Student: The target is a SUI1 domain-containing protein from land plants, possibly just one domain: MSDLDLQVPAAFDPFAEANADNSGAGTKDYVHIRIQQRNGRKSLTTVQGLKKEFSYNKILKDLKKEFCCNGTVVQDPELGQVIQLQGDQRKNVSTFLVQAGIVKKEYIKIHGF

The starting minibinder is: GSEEDDRIIRAFIREAVEPFKRGDEEEVRRLAYRYYLLEGSDSIRRRLARAARRARRLAAALQ

Modelled complex:
């Protein structure tokens, strides 16, 4: 019984940190708001991870109206639809999404501060 | 189309009754916006506003 223990690091997988988050639901469904600085050009704010059943065009329309900025929806092969807004709109978008009830504050991650 | 809009309106009314019973009109506004964002027509916004008034009356009647 002695040595077999040694060789298998049965690391069971480790970390099956299963204990914590293995319910399979949801802790990865964050909305990510990022700033993208372009060389020689104004910044872009990107919003990623909104629920797929929502119309991103309607959201974009309201965001452009509220922030008086240009914007578009782009399709990313890995991330799905992503909203791009001209300028640093990170705070404005975060506030809008929470106040509109689209996303709870604890599920928004703002990057680039 | 209009059939999907009708489904959206009915679902919204059913879900809005309970917040109105609690007096939580902010929750109703957020709920209406979420239903507006579903793939219905852009014009559904006015119908949702009317539906909210209908749900308020229904909630009052159920008190």
């Amino acid at each position: 019984m002695s040595d077999l223990d040694l060789q298998v690091p049965a690391a069971f997988d480790p970390f099956a940190e299963a204990n914590a988050d293995n319910s399979g639901a949801g802790t990865k469904d964050y909305v990510h708001i990022r700033i993208q600085q372009r060389n020689g050009r104004k910044s872009l704010t990107t919003v990623q991870g909104l629920k797929k059943e929502f119309s991103y065009n309607k959201i974009l329309k309201d965001l452009k109206k509220e922030f008086c900025c240009n914007g578009t929806v782009v399709q990313d092969p890995e991330l799905g639809q992503v909203i791009q807004l001209q300028g640093d709109q990170r705070k404005n978008v975060s506030t809008f999404l929470v106040q509109a009830g689209i996303v709870k504050k604890e599920y928004i991650k703002i990057h680039g501060f | 189309g209009s059939e999907e809009d009708d489904r959206i309106i009915r679902a919204f009314i059913r879900e809005a009754v309970e917040p109105f019973k609690r007096g939580d009109e902010e929750e109703v506004r957020r709920l209406a916006y979420r239903y507006y964002l579903l793939e219905g027509s852009d014009s559904i916004r006015r119908r949702l506003a009317r539906a909210a008034r209908r749900a308020r009356r229904l909630a009052a009647a159920l008190q």

How does it sit?

Tutor: All structures and effects on binding here are computed, not measured. The binder's second helix lays Tyr33 against target Asp62, Phe96, Ala100 and Ile102, and Leu37 against target Phe54, Ile59 and Ile102. The following loop hydrogen-bonds through its backbone to target Lys58.

Student: What happens with binder Glu15 to Ala and Gly40 to Glu?

Tutor: This mutant scores far above the start and becomes the running best. Loop residue 40 trades a backbone hydrogen bond to target Lys58 for packing and a hydrogen bond with target Ser55. The pose shifts, and binder Glu39's backbone picks up that lysine. Position 15 has no steady contact, so Glu40 is the likelier cause.

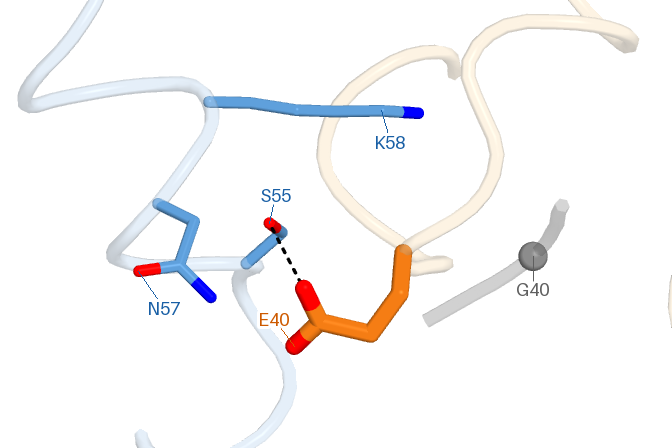
Gly40 to Glu near target Ser55, Asn57 and Lys58, with the old residue gray, the new orange and the target's blue. Throughout, dashed lines are the polar contacts of just the one model drawn; the text follows the consensus of the predictions, so the two can differ.

Student: Ala11 to Val, Ile13 to Met and Arg54 to Tyr?

Tutor: They come out behind in the prediction. In the first helix, position 13 loses its packing against target Leu6, and the pose moves. The other two make no steady contact, and no single cause is isolated.

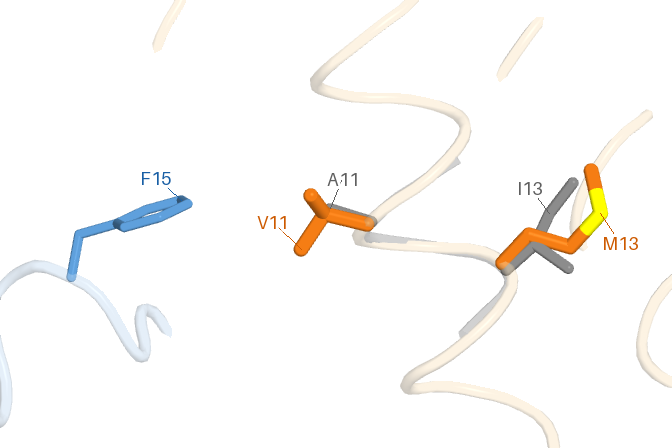
Ala11 to Val and Ile13 to Met, with target Phe15.

Student: What about Ala11 to Glu, Leu37 to Met and Leu38 to Met?

Tutor: That is computed to be strongly unfavorable, and the binder cannot be placed reliably. Both leucines lay against target Phe54, where flexible methionines may fit less snugly, though Glu11 could contribute.

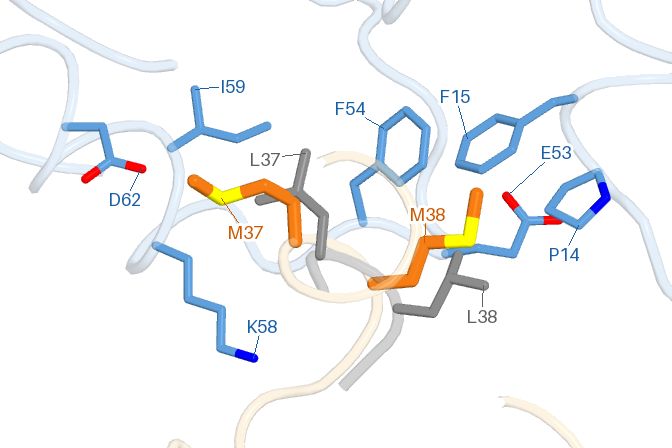
Leu37 to Met and Leu38 to Met on the earlier pose, near target Glu53, Phe54 and Ile59.

Student: Glu40 back to Gly, with Leu58 to Ile?

Tutor: The pair scores below the running best. Glycine gives up the hydrogen bond to target Ser55, and binder Glu39 releases target Lys58. Binder Leu58 only grazed the target, so the loop probably matters more.

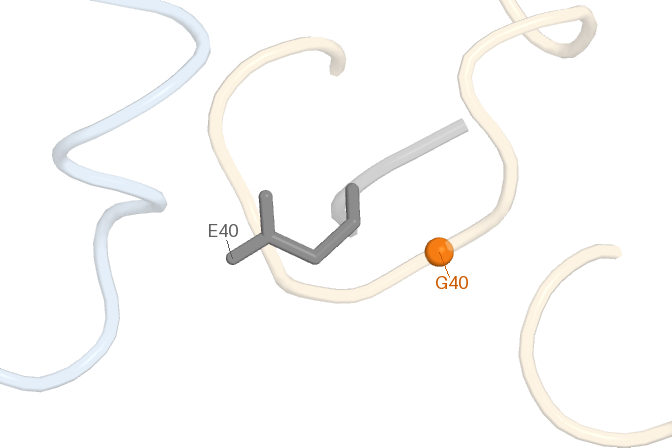
Glu40 to Gly, with no target residue near enough to draw.

Student: Arg30 to Gly, Glu40 to Leu and Ile44 to Leu?

Tutor: These are expected to hurt badly, leaving no dependable pose. Arg30 rested on target Gln99, glycine may loosen its helix, and leucine's side chain cannot hydrogen-bond to target Ser55. Any of the mutations could be responsible.

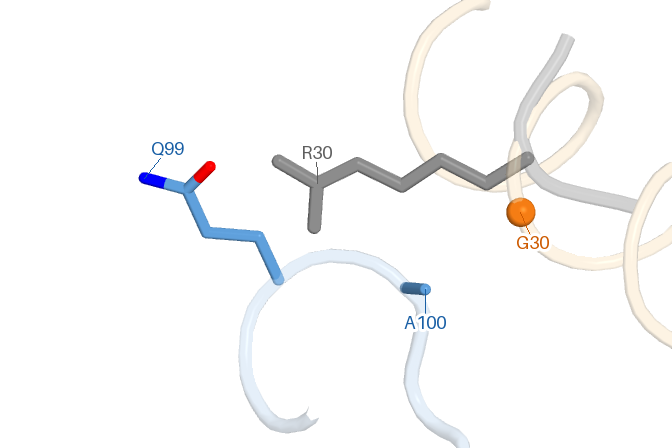
Arg30 to Gly beside target Gln99 and Ala100.

Student: Glu39 to Pro with Glu40 to Gly?

Tutor: The prediction puts this mutant behind. Position 39 loses its bond to target Lys58, position 40 leaves target Ser55, and binder Leu38 comes off target Glu53 and Phe54. New backbone bonds to the lysine and a salt bridge from binder Arg45 to target Asp62 apparently do not compensate.

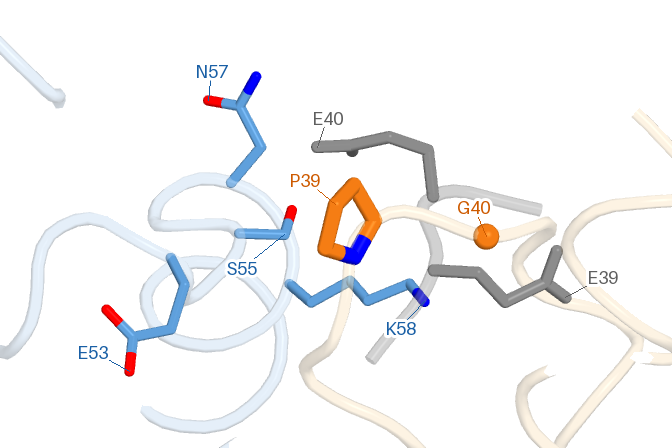
Glu39 to Pro and Glu40 to Gly near target Glu53, Ser55 and Lys58.

Student: And Tyr33 to Glu alone?

Tutor: It is predicted to be highly deleterious, with the pose left uncertain. The tyrosine hydrogen-bonded to target Asp62 and covered a hydrophobic patch. Glutamate probably covers that patch poorly and repels the aspartate.

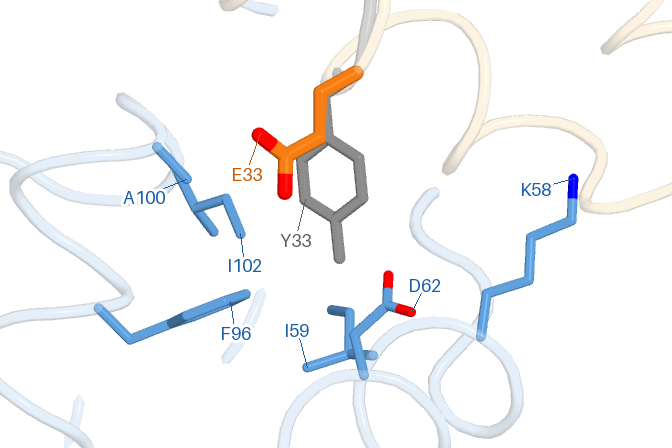
Tyr33 to Glu on the earlier pose, among target Asp62, Phe96, Ala100 and Ile102.

Student: Leu38 to Arg?

Tutor: It scores far below the running best. Leucine nestled against target Pro14, Glu53 and Phe54, whereas arginine forms a salt bridge with that glutamate in a shifted pose. The charge pair seems a poor substitute for nonpolar packing.

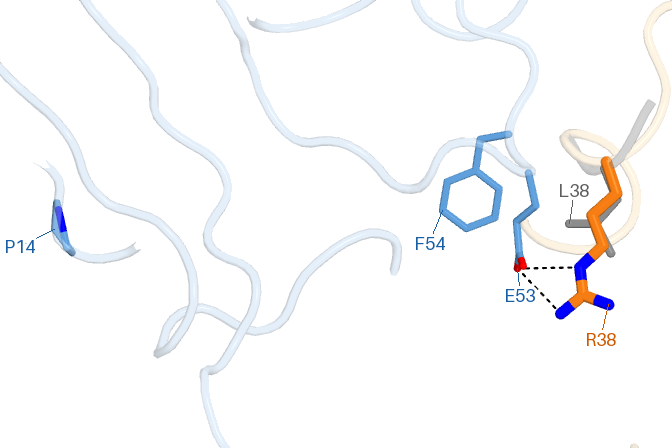
Leu38 to Arg beside target Pro14, Glu53 and Phe54.

Student: Arg34 to Leu?

Tutor: This is computed to be favorable and is carried forward. On the second helix, arginine lay against only target Gly101, while leucine also reaches target Phe54 and Ile102 as the pose adjusts. It likely extends the hydrophobic contact.

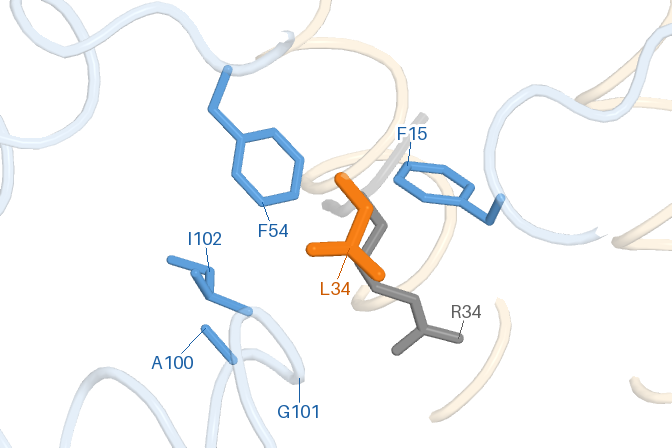
Arg34 to Leu among target Phe54, Gly101 and Ile102.

Student: What of Leu34 to Arg, Glu39 to Asp and Leu62 to Gln?

Tutor: Together they are predicted to be about neutral, so the running best stands. Arginine loses target Phe54 and Ile102 but hydrogen-bonds to the backbone of target Gly101. Asp39 adds a salt bridge to target Lys58, perhaps offsetting the lost packing. Binder position 62 has no steady contact.

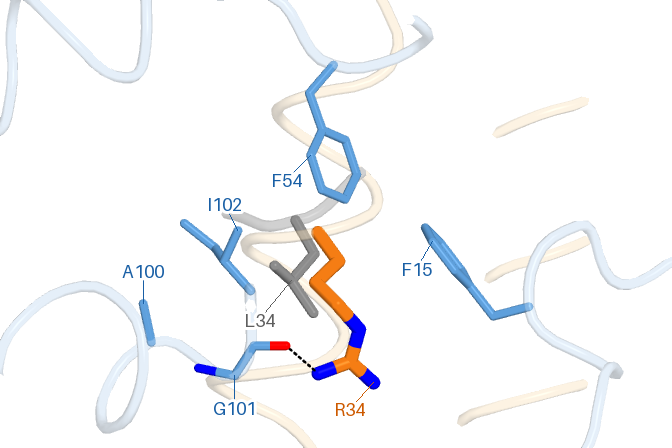
Leu34 to Arg among target Phe54, Gly101 and Ile102.

Student: Arg7 to His, Tyr36 to Leu and Glu39 to Arg?

Tutor: That mutant comes out far behind in the prediction. Position 7 still meets target Phe12, but binder residues 36, 39 and 41 all lose their backbone bonds to target Lys58. Removing the tyrosine ring or adding positive charge near the lysine may unsettle that arrangement.

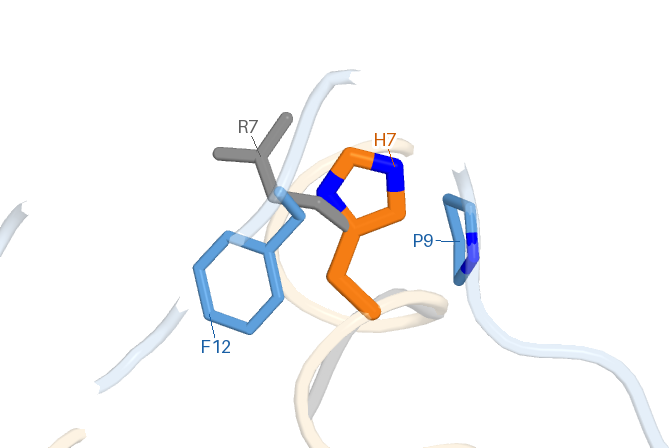
Arg7 to His near target Pro9 and Phe12.

Student: Ser2 to Pro, Glu39 to Ser and Asp42 to Glu?

Tutor: They are expected to help, and all three join the running best. In the third helix, Asp42 only brushed target Lys58 and Lys61, while the longer glutamate forms a salt bridge with the latter. Ser39 keeps the backbone bond to target Lys58, and position 2 has no steady contact. The bridge is a plausible cause, though not isolated.

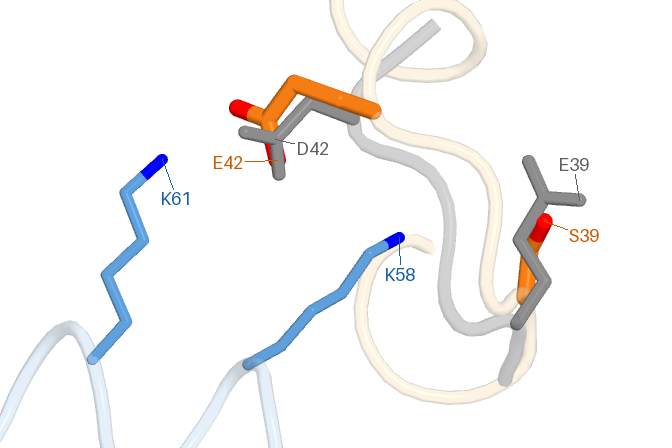
Glu39 to Ser and Asp42 to Glu beside target Lys58 and Lys61.

Student: Suppose Leu34 goes to Arg, Glu40 to Gly and Glu42 to Asp?

Tutor: The combination is computed to be unfavorable. These positions lose their contacts with target Phe54, Ile102 and Ser55 and the bridge to target Lys61. Arginine's contacts with target Phe15 and Gly101 seem insufficient in exchange.

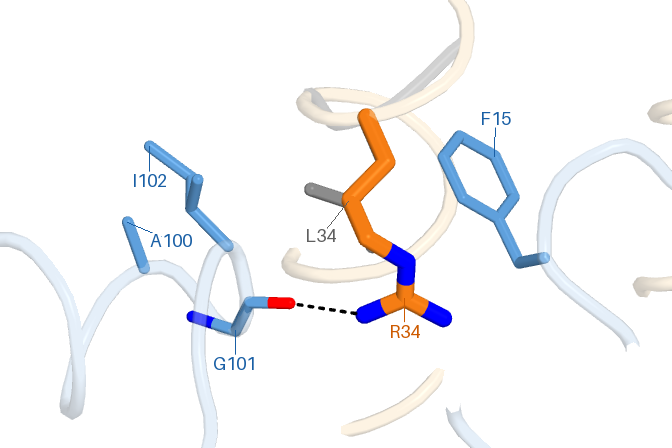
Leu34 to Arg near target Phe15, Gly101 and Ile102.

Student: Glu40 to Asp?

Tutor: It scores below the running best. The pose shifts, and aspartate only skims target Ser55 and Lys58, without the hydrogen bond. Since the charge is unchanged, reach appears to matter.

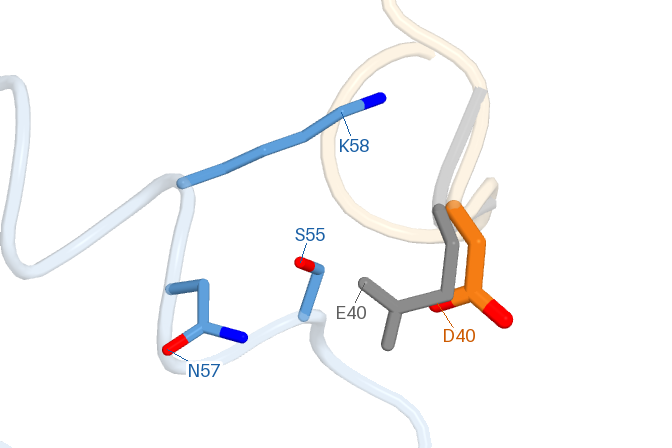
Glu40 to Asp near target Ser55, Asn57 and Lys58.

Student: Tyr33 to Trp and Tyr36 to Gln?

Tutor: They are predicted to be very deleterious, and no reliable pose emerges. Tryptophan may be too bulky beside target Asp62 and Phe96, and glutamine has no ring to lay along target Lys58. Their effects cannot be separated.

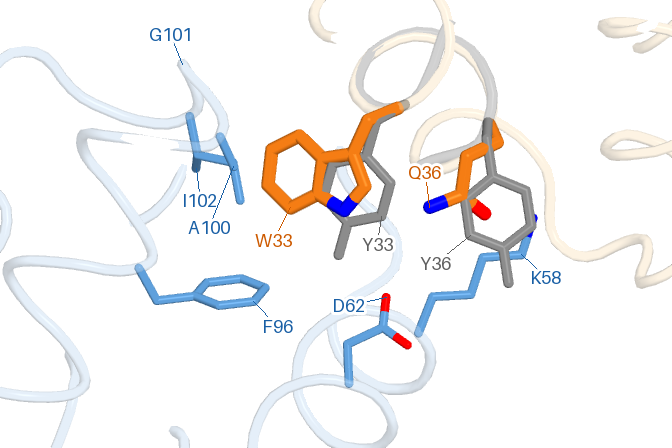
Tyr33 to Trp and Tyr36 to Gln on the earlier pose, near target Lys58, Asp62 and Phe96.

Student: Leu34 to Arg, Glu40 to Pro and Ala61 to Glu?

Tutor: This mutant falls behind in the prediction. Arginine again exchanges target Phe54 and Ile102 for target Phe15 and a bond to target Gly101, while proline loses target Ser55. Binder position 61 makes no steady contact, so the other two mutations are likelier causes.

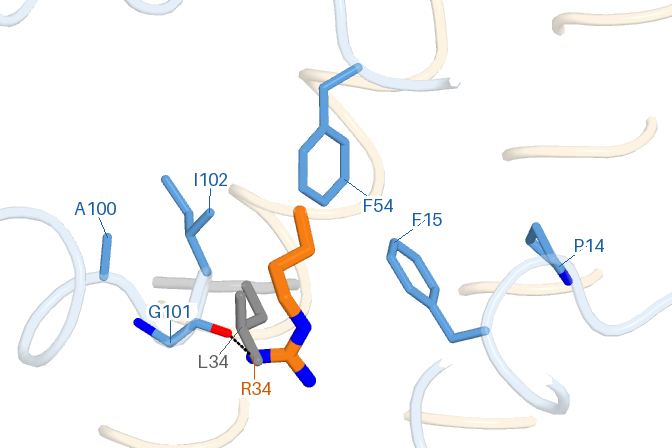
Leu34 to Arg among target Phe15, Phe54, Gly101 and Ile102.

Student: Which design is best overall?

Tutor: The one carrying Ser2 to Pro, Glu15 to Ala, Arg34 to Leu, Glu39 to Ser, Gly40 to Glu and Asp42 to Glu. It scores far above the start, with a confidently predicted interface: GPEEDDRIIRAFIRAAVEPFKRGDEEEVRRLAYLYYLLSESESIRRRLARAARRARRLAAALQ

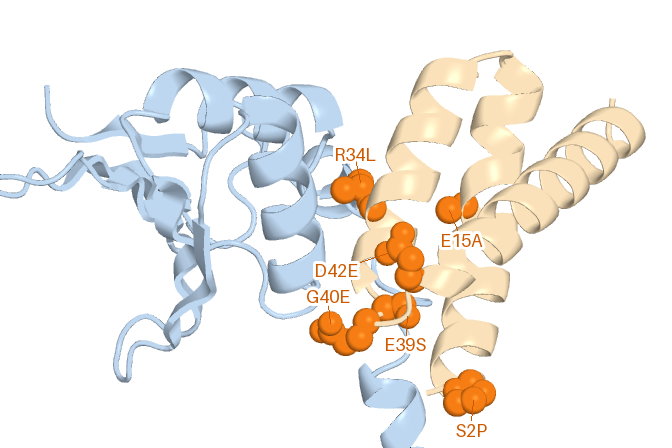
The final complex, with the target pale blue, the binder pale orange and the changed side chains as orange spheres.

Student: So what does this target want?

Tutor: The predictions favor a hydrophobic helix face, with leucines at binder positions 34, 37 and 38 around target Phe54, and Tyr33 both packing and hydrogen-bonding to target Asp62. They favor keeping Tyr36 and the loop backbone against target Lys58, with glutamate, aspartate or serine apparently acceptable at 39. Glutamate is preferred at 40 to reach target Ser55, and probably at 42 to reach target Lys61.

They disfavor glutamate at 33, arginine in place of leucine at 34 or 38, and a shorter side chain at 40. Less certainly, because those mutations came in groups, they argue against methionines at 37 and 38, tryptophan at 33, replacing Tyr36, and proline or arginine at 39.